Nanobody substitutions against a hemerythrin-like protein

The target is a hemerythrin-like domain-containing protein from the Bacteroidota/Chlorobiota group.

Target sequence: MNNKIKMEEKKVLIRWNSTYELGIKEVDEQHMKLVDIINDFYNAFATAQAHEKIGGIIGELVNYTVFHFTAEEEIFSNSNYPDTDEHKKTHKQFVDELKRYHQEVKDGNMTTTYDLMTFLRDWLLKHIMGTDRTYLPYVNA

Starting nanobody, numbered sequentially along the chain: QVQLVESGGGLVQVGGSLRLSCVVSGSISSNSIMGWYRQAPGKRREMVADIFNGRYKAYAGSVKGRFTISRDNAKKTSYLQMNNVKPEDTGVYYCRLMSFDEYWGQGTQVTVSS

The two are predicted to dock like this:
């Protein structure tokens, strides 16, 4: 621990807060990891890392997001959650948009990375704190 | 390009065990998702297990505690260890690789008999 006072403070876009927890251990852990990858992306952008590295982090984000949404959908699709199809559609729309941003960065278009950061923060927090909570009564009961 | 080949399917008695393997030809990233899905006759293909980077694993509720997914990046292989199998585990098991694009194997039949 004696080296911690010399460490450069990592820049973060989303600071995890226990109020984001849904109460489903697997989902909460996956949301925390998703936030970590988003923060890695932000930090790489904020410290002017090479676009190949930034593109790699966005690629990890795409894949982890697909992993997470598949796991979450497995949880609520096997319940009486009435908005299952609409919720899945929202997930698909986010993944499609994220893949579009990923392709632009792979093609060398870095002008959209600020838009991507805004999109990620706004969408994720709205989704975690709003949309995801709507299935809780149907899976915890 | 990228091809996935499943193996290890077959007939297994209720309560028995079976290990499925999926070998990927071509390049894979540690950040890819490898997974197993299954389809019983007349049913939709359903998720069984997914693994991301060797650490993050997810399971369908119906197999949690009985099935284990793992991957060996050096061998470009994912494994599904199926323990304490039940009749409802019968179906065609498909390997899935998700990276930028989605890839599927041809499937391997698992039949659970009493």
């Amino acid at each position: 621990m004696n080296n911690k006072i010399k460490m450069e403070e990592k820049k973060v876009l989303i600071r995890w807060n226990s109020t984001y927890e849904l109460g489903i251990k697997e989902v909460d852990e996956q949301h925390m990891k998703l936030v970590d990858i988003i923060n890695d992306f932000y930090n790489a952008f904020a410290t002017a890392q090479a676009h190949e590295k930034i593109g790699g982090i966005i690629g990890e984000l795409v894949n982890y997001t697909v992993f997470h949404f598949t796991a979450e959908e497995e949880i609520f699709s096997n319940s009486n959650y009435p908005d299952t199809d609409e919720h899945k559609k929202t997930h698909k729309q986010f993944v499609d948009e994220l893949k579009r941003y990923h392709q632009e960065v792979k093609d060398g278009n870095m002008t959209t990375t600020y838009d991507l950061m805004t999109f990620l923060r706004d969408w994720l927090l709205k989704h975690i704190m709003g949309t995801d909570r709507t299935y809780l009564p149907y899976v915890n009961a | 390009q990228v091809q996935l080949v499943e193996s290890g399917g077959g007939l297994v008695q209720v309560g028995g065990s079976l290990r499925l393997s999926c070998v990927v030809s071509g390049s894979i990233s540690s950040n890819s998702i490898m997974g197993w899905y299954r389809q019983a006759p007349g049913k939709r293909r359903e998720m069984v297990a997914d693994i991301f980077n060797g650490r993050y694993k997810a399971y369908a509720g119906s197999v949690k505690g009985r099935f284990t997914i793992s991957r060996d990046n050096a061998k470009k292989t994912s494994y599904l260890q199926m323990n304490n199998v039940k009749p409802e585990d019968t179906g065609v098991y498909y390997c899935r690789l998700m990276s930028f694009d989605e890839y599927w194997g041809q499937g391997t039949q698992v039949t659970v008999s009493s």

All structures and binding effects here are model predictions, so experiments might show something different.

Round 1. Q: I only have budget for variants predicted to improve binding. Does N31Y with Y56W and M98N qualify?

A: It doesn't; predicted binding falls sharply. In the starting binder, Asn31 (CDR1) rests on target Glu60 and makes a backbone hydrogen bond to Asn63. Binder Tyr56 (CDR2) lies against target Lys33, Tyr64 and Phe67, while Met98 (CDR3) only grazes the surface. The variant cannot be placed reliably. Larger rings may crowd the interface, but no single substitution can be blamed.

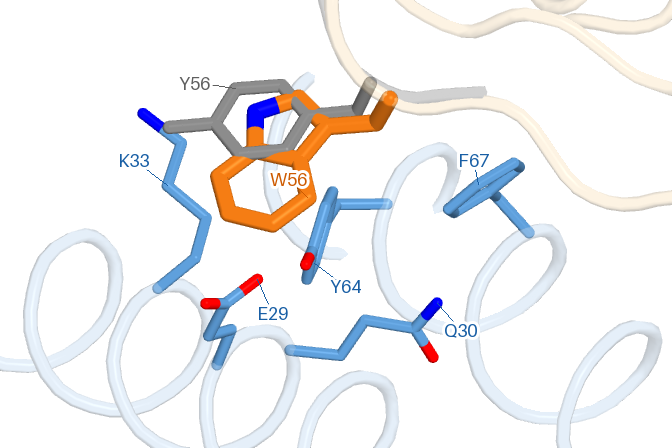
Y56W beside target Glu29, Gln30, Lys33, Tyr64 and Phe67, with the old side chain gray, the new one orange and target residues blue. Here and below, any dashes link polar atoms that lie close in one sampled model; some don't hold up in repeat predictions, and the text doesn't count them.

Round 2. Q: What happens to predicted binding in the Y56Q, K57L variant?

A: It likely goes far down, and no dependable binding position emerges. Binder Lys57 in CDR2 only brushes target Phe67, so the likelier cost is exchanging the well-packed Tyr56 ring for a flexible, polar glutamine.

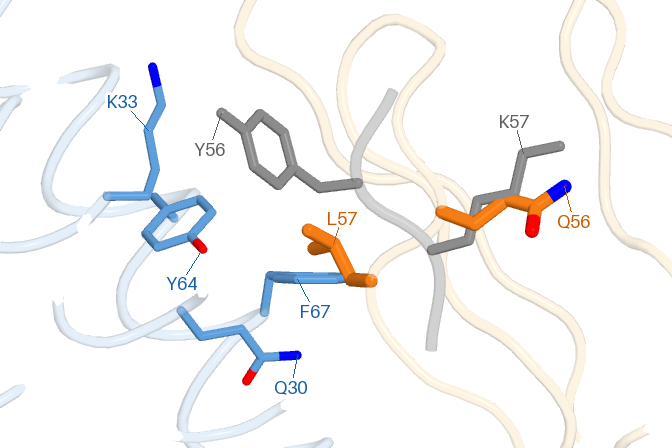
Y56Q and K57L, laid onto the earlier pose, with target Gln30, Lys33, Tyr64 and Phe67.

Round 3. Q: Is the S32T, Y56R, R96K variant predicted to bind less well than the working design?

A: Yes, much weaker binding is predicted, with no settled pose. Binder Ser32 (CDR1) and Arg96 (CDR3) make only glancing contact with target Asn63 and Val66, respectively. Arginine at binder position 56 replaces a ring with a positive charge near target Lys33, a plausible but unproven cause.

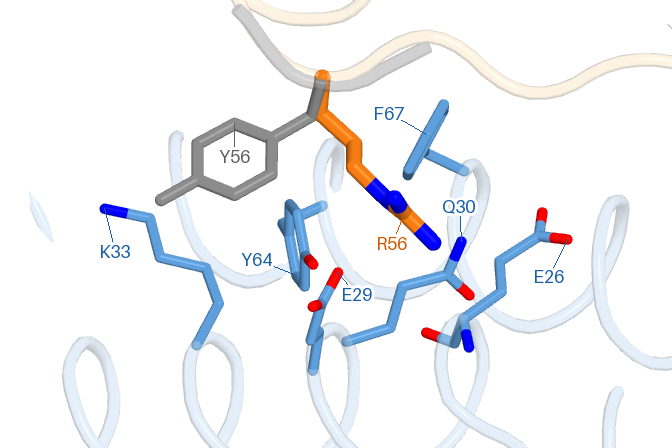
Y56R, laid onto the earlier pose, with target Glu26, Glu29, Gln30, Lys33, Tyr64 and Phe67.

Round 4. Q: What happens to modelled binding when the binder carries I33H and A58K?

A: It probably deteriorates greatly, and the complex becomes uncertain. Binder Ile33 (CDR1) nestles against target Asn63, Val66 and Phe67, and Ala58 (CDR2) against Phe67 and Ala71. This largely nonpolar helical surface may suit neither a polar histidine nor a long, charged lysine.

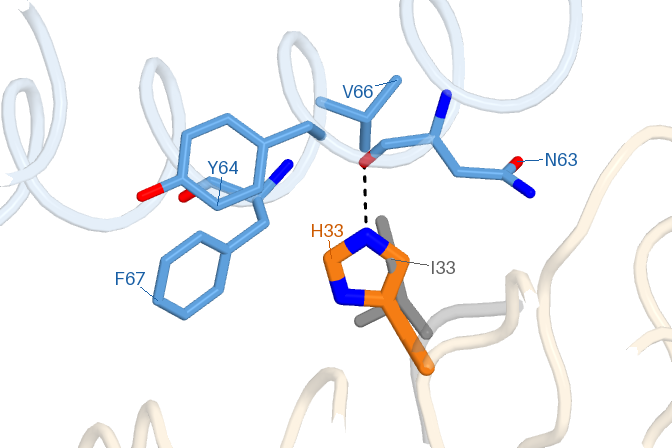
I33H with target Asn63, Tyr64, Val66 and Phe67.

Round 5. Q: My budget covers only predicted improvements. Does I51K with F52M qualify?

A: It doesn't; modelled binding drops steeply, leaving no trustworthy pose. In CDR2, binder Phe52 sits against target Asn63, Tyr64 and Phe67, whereas Ile51 hardly reaches Phe67. Position 51 usually faces a nanobody's core, so lysine might unsettle the loop, though the lost ring could also matter.

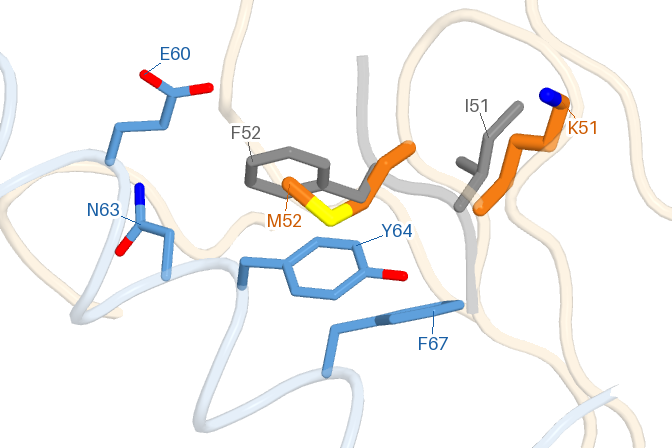
F52M and I51K with target Glu60, Asn63, Tyr64 and Phe67.

Round 6. Q: What happens to predicted binding in the N53D variant?

A: It likely goes up, and this becomes the working design. Binder Asn53 in CDR2 has no lasting target contact, while aspartate just reaches target Lys33. Attraction between opposite charges may help, although no salt bridge appears. Elsewhere, binder Phe100 gains packing against target Val62.

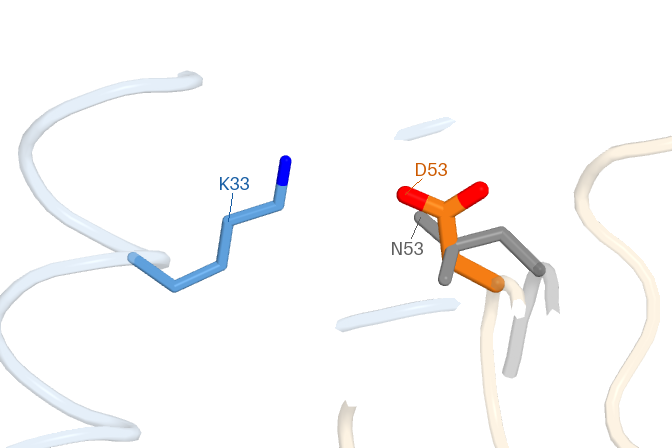
N53D with target Lys33.

Round 7. Q: Would the N31R, Y56G, F100L variant be expected to bind less well than the working design?

A: Yes, far weaker binding is expected, without a credible pose. Glycine removes the binder's Tyr56 side chain altogether. The other substitutions alter Asn31, beside target Glu60 and Asn63, and CDR3's Phe100, which covers target Gly59, Val62 and His102. Their effects cannot be separated.

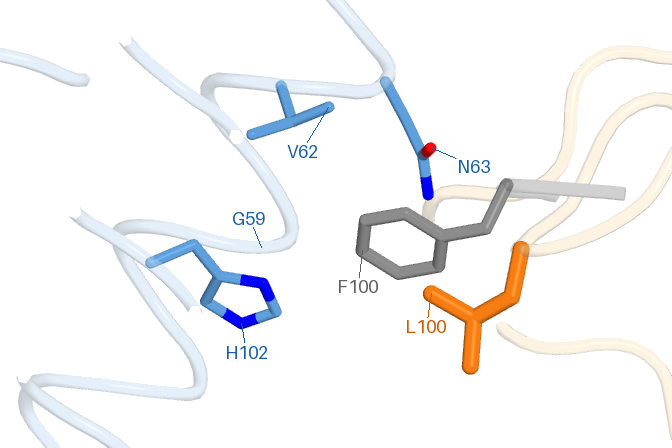
F100L, laid onto the earlier pose, with target Gly59, Val62, Asn63 and His102.

Round 8. Q: What happens to computed binding when the binder carries Y56F?

A: It probably stays level, so the working design is unchanged. Phenylalanine keeps tyrosine's packing against target Lys33, Tyr64 and Phe67. This suggests that the ring does the work and the hydroxyl is dispensable.

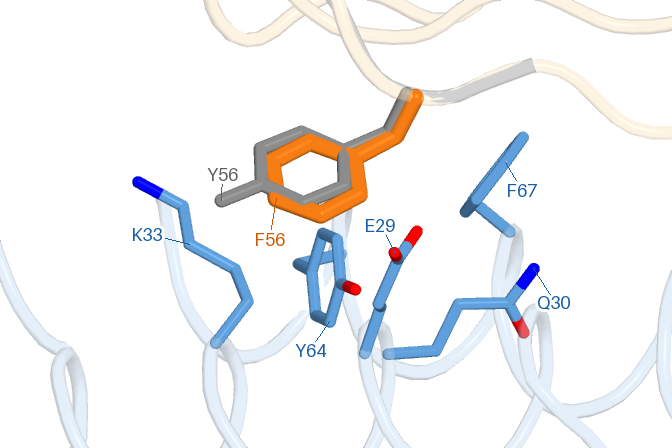
Y56F with target Glu29, Gln30, Lys33, Tyr64 and Phe67.

Round 9. Q: I can only fund predicted gains in binding. Does F52I with Y59N qualify?

A: It doesn't; computed binding goes far down. Binder Ile52 still meets target Asn63, Tyr64 and Phe67, and Asn59 in CDR2 skims target Glu74 as tyrosine did. Binder Phe100 loses its packing on target Val62, but such similar contacts hardly explain so large a decline.

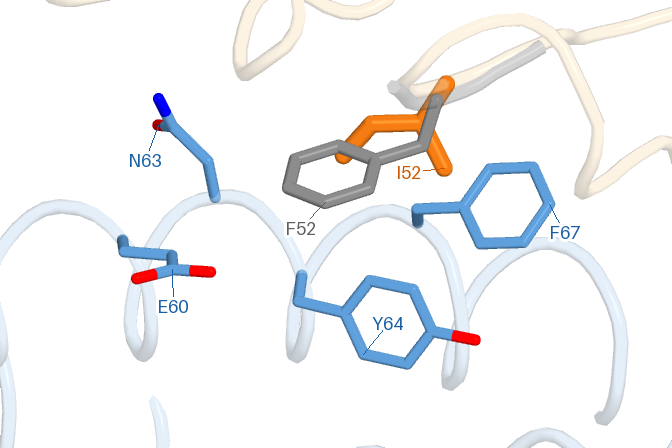
F52I with target Glu60, Asn63, Tyr64 and Phe67.

Round 10. Q: What happens to predicted binding in the M98F, F100G variant?

A: It likely goes up, and both substitutions enter the working design. Binder Met98 has no consistent contact, but Phe98 lies against target Val62, Asn63 and Val66. Gly100 gives up the old ring's packing and makes a backbone hydrogen bond to target Asn63. In effect, CDR3 moves its ring onto the two valines, which may be a better nonpolar seat. In the framework, binder Met47 shifts from target Glu74 to Thr70, and Gly61 gains a backbone hydrogen bond to Glu74.

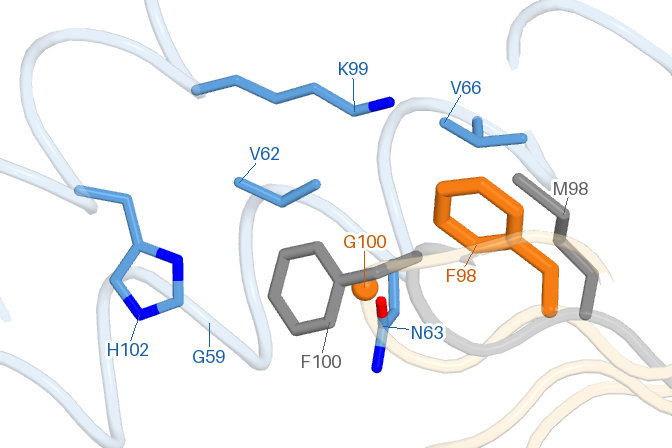
F100G and M98F with target Gly59, Val62, Asn63, Val66, Lys99 and His102.

Round 11. Q: Is the K57G, R96K variant predicted to bind less well than the working design?

A: Yes, much weaker binding is predicted, and its placement is unresolved. Binder Lys57 only skims target Gln30 and Phe67, and Arg96 target Val66. These faint contacts do not explain the loss; a change in loop shape is one possibility.

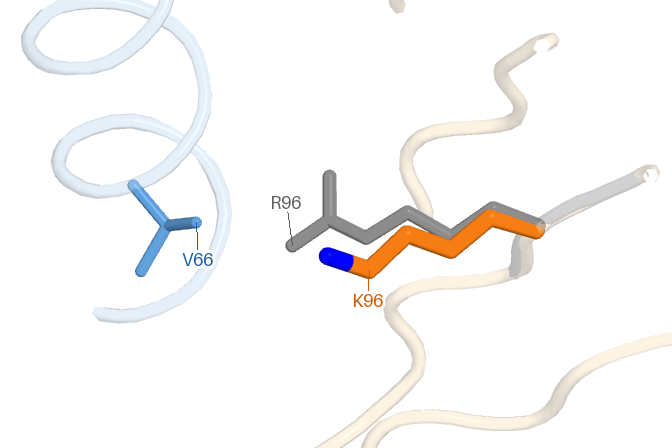
R96K, laid onto the earlier pose, with target Val66.

Round 12. Q: What happens to modelled binding when the binder carries G54E, Y56F and S99D?

A: It probably improves, and all three are carried forward. In CDR3, binder Asp99 hydrogen-bonds to target Asn63, which serine only brushed. Phe56 retains the tyrosine's contacts and adds target Glu29 and Gln30, while CDR2 position 54 still has no regular partner. Binder Asn31 gains a further hydrogen bond to Asn63, Gly100 a backbone bond to target Lys99, and Met47 regains Glu74. Binder Phe52 leaves Asn63, and Gly61 loses its bond to Glu74. Since Y56F alone was neutral, the richer bonding around Asn63 is a reasonable explanation, though not an isolated one.

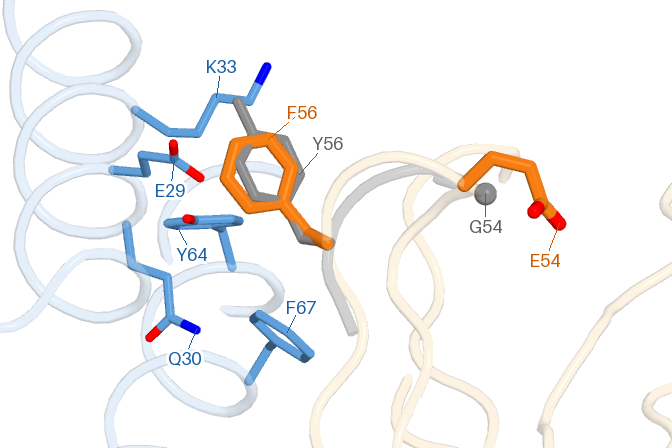
Y56F and G54E with target Glu29, Gln30, Lys33, Tyr64 and Phe67.

Round 13. Q: With budget only for predicted improvements, does F52N qualify?

A: It doesn't; predicted binding is about flat, and Phe52 stays. Binder Asn52 keeps contact with target Tyr64, loses Phe67 and hydrogen-bonds to Lys33. Binder Asp53 now forms a salt bridge with that lysine, while Ile33 slips off target Val66. Polar gains seem to offset lost packing, so a ring at position 52 is not essential in this design.

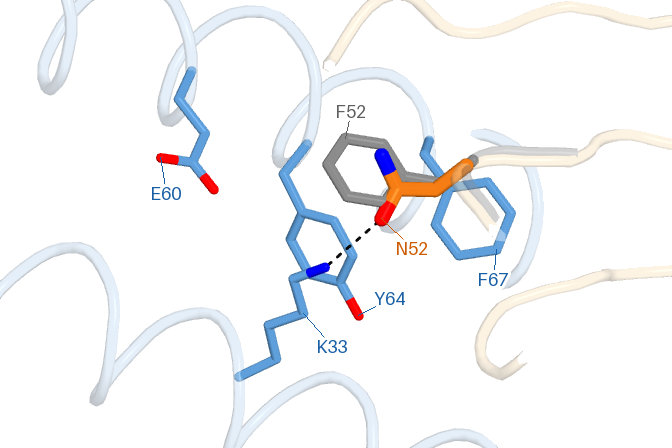
F52N with target Lys33, Glu60, Tyr64 and Phe67.

Round 14. Q: What happens to predicted binding in the F98Y, G100S variant?

A: It likely stays put, and neither substitution is kept. Binder Tyr98 holds on to target Asn63 and Val66 but trades Val62 for a hydrogen bond to Lys99. Ser100 preserves glycine's bonds to target Asn63 and Lys99, as expected for bonds made by the backbone.

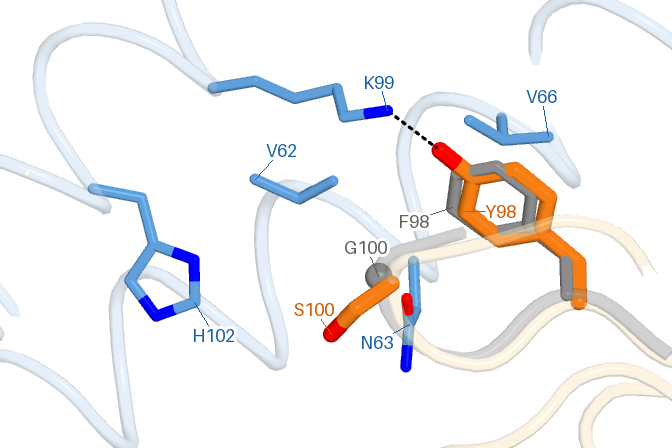
F98Y and G100S with target Val62, Asn63, Val66, Lys99 and His102.

Round 15. Q: Would the I51A, Y59A variant be expected to bind less well than the working design?

A: Yes, far weaker binding is expected, with no convincing complex. Binder Ile51 and Tyr59 only graze target Phe67 and Glu74, respectively. Shrinking both may remove internal support for CDR2, since so little direct contact is at stake.

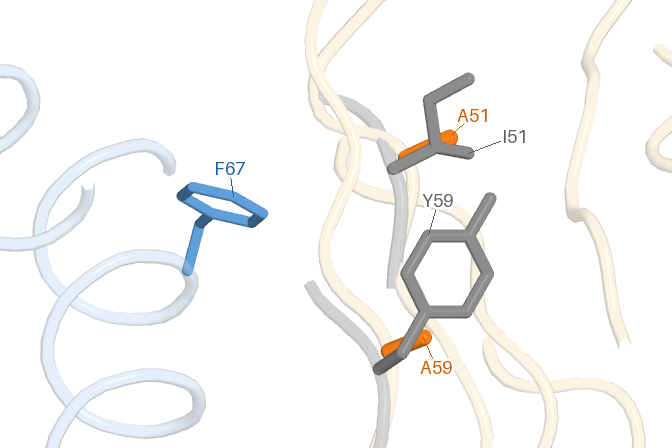
I51A and Y59A, laid onto the earlier pose, with target Phe67.

Round 16. Q: What happens to computed binding when the binder carries S29L, I51F and F98T?

A: It probably deteriorates severely, and no reliable pose is found. Threonine may be too small to replace binder Phe98 across target Val62, Asn63 and Val66. However, enlarging binder Ser29 (CDR1) and Ile51, which lightly touch target Asn63 and Phe67, might also distort the loops.

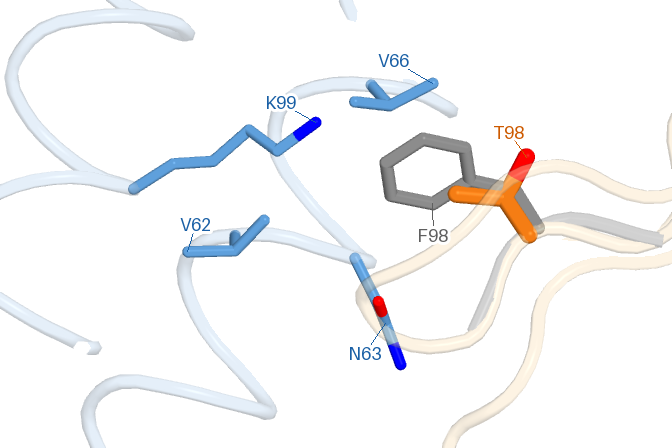
F98T, laid onto the earlier pose, with target Val62, Asn63, Val66 and Lys99.

The best design overall comes from round 12 and carries N53D, G54E, Y56F, M98F, S99D and F100G. It has a confidently modelled interface and is predicted to bind far better than the starting nanobody.

Final sequence: QVQLVESGGGLVQVGGSLRLSCVVSGSISSNSIMGWYRQAPGKRREMVADIFDERFKAYAGSVKGRFTISRDNAKKTSYLQMNNVKPEDTGVYYCRLFDGDEYWGQGTQVTVSS

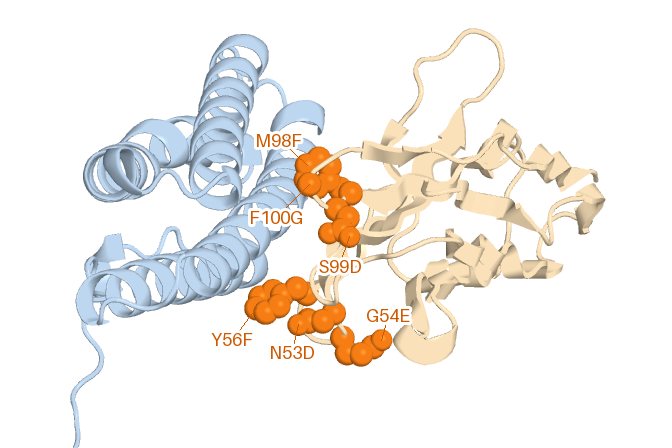
The final complex, with the target pale blue, the binder pale orange and side chains that differ from the start as orange spheres.

The predictions favor a binder that covers the target's helical patch of Val62, Tyr64, Val66 and Phe67 with nonpolar side chains. Phenylalanine or tyrosine suits binder positions 56 and 98, supported by Ile33 and a small Ala58. Position 52 accepts phenylalanine for packing or asparagine for bonding to target Lys33.

They also favor polar partners around that patch. Binder Asn31, Asp99 and the backbone of a small residue at 100 hydrogen-bond to target Asn63. Binder Asp53 sits near target Lys33, and Asp101 forms a salt bridge with target Lys99.

The changes to avoid are less certain, because every large predicted loss involves several substitutions at once. The predictions argue against tryptophan or nonaromatic residues at binder position 56, polar or charged replacements for Ile33 and Ala58, and threonine at 98. They also favor leaving binder Ile51, Lys57, Tyr59 and Arg96 alone, slight as their target contacts are.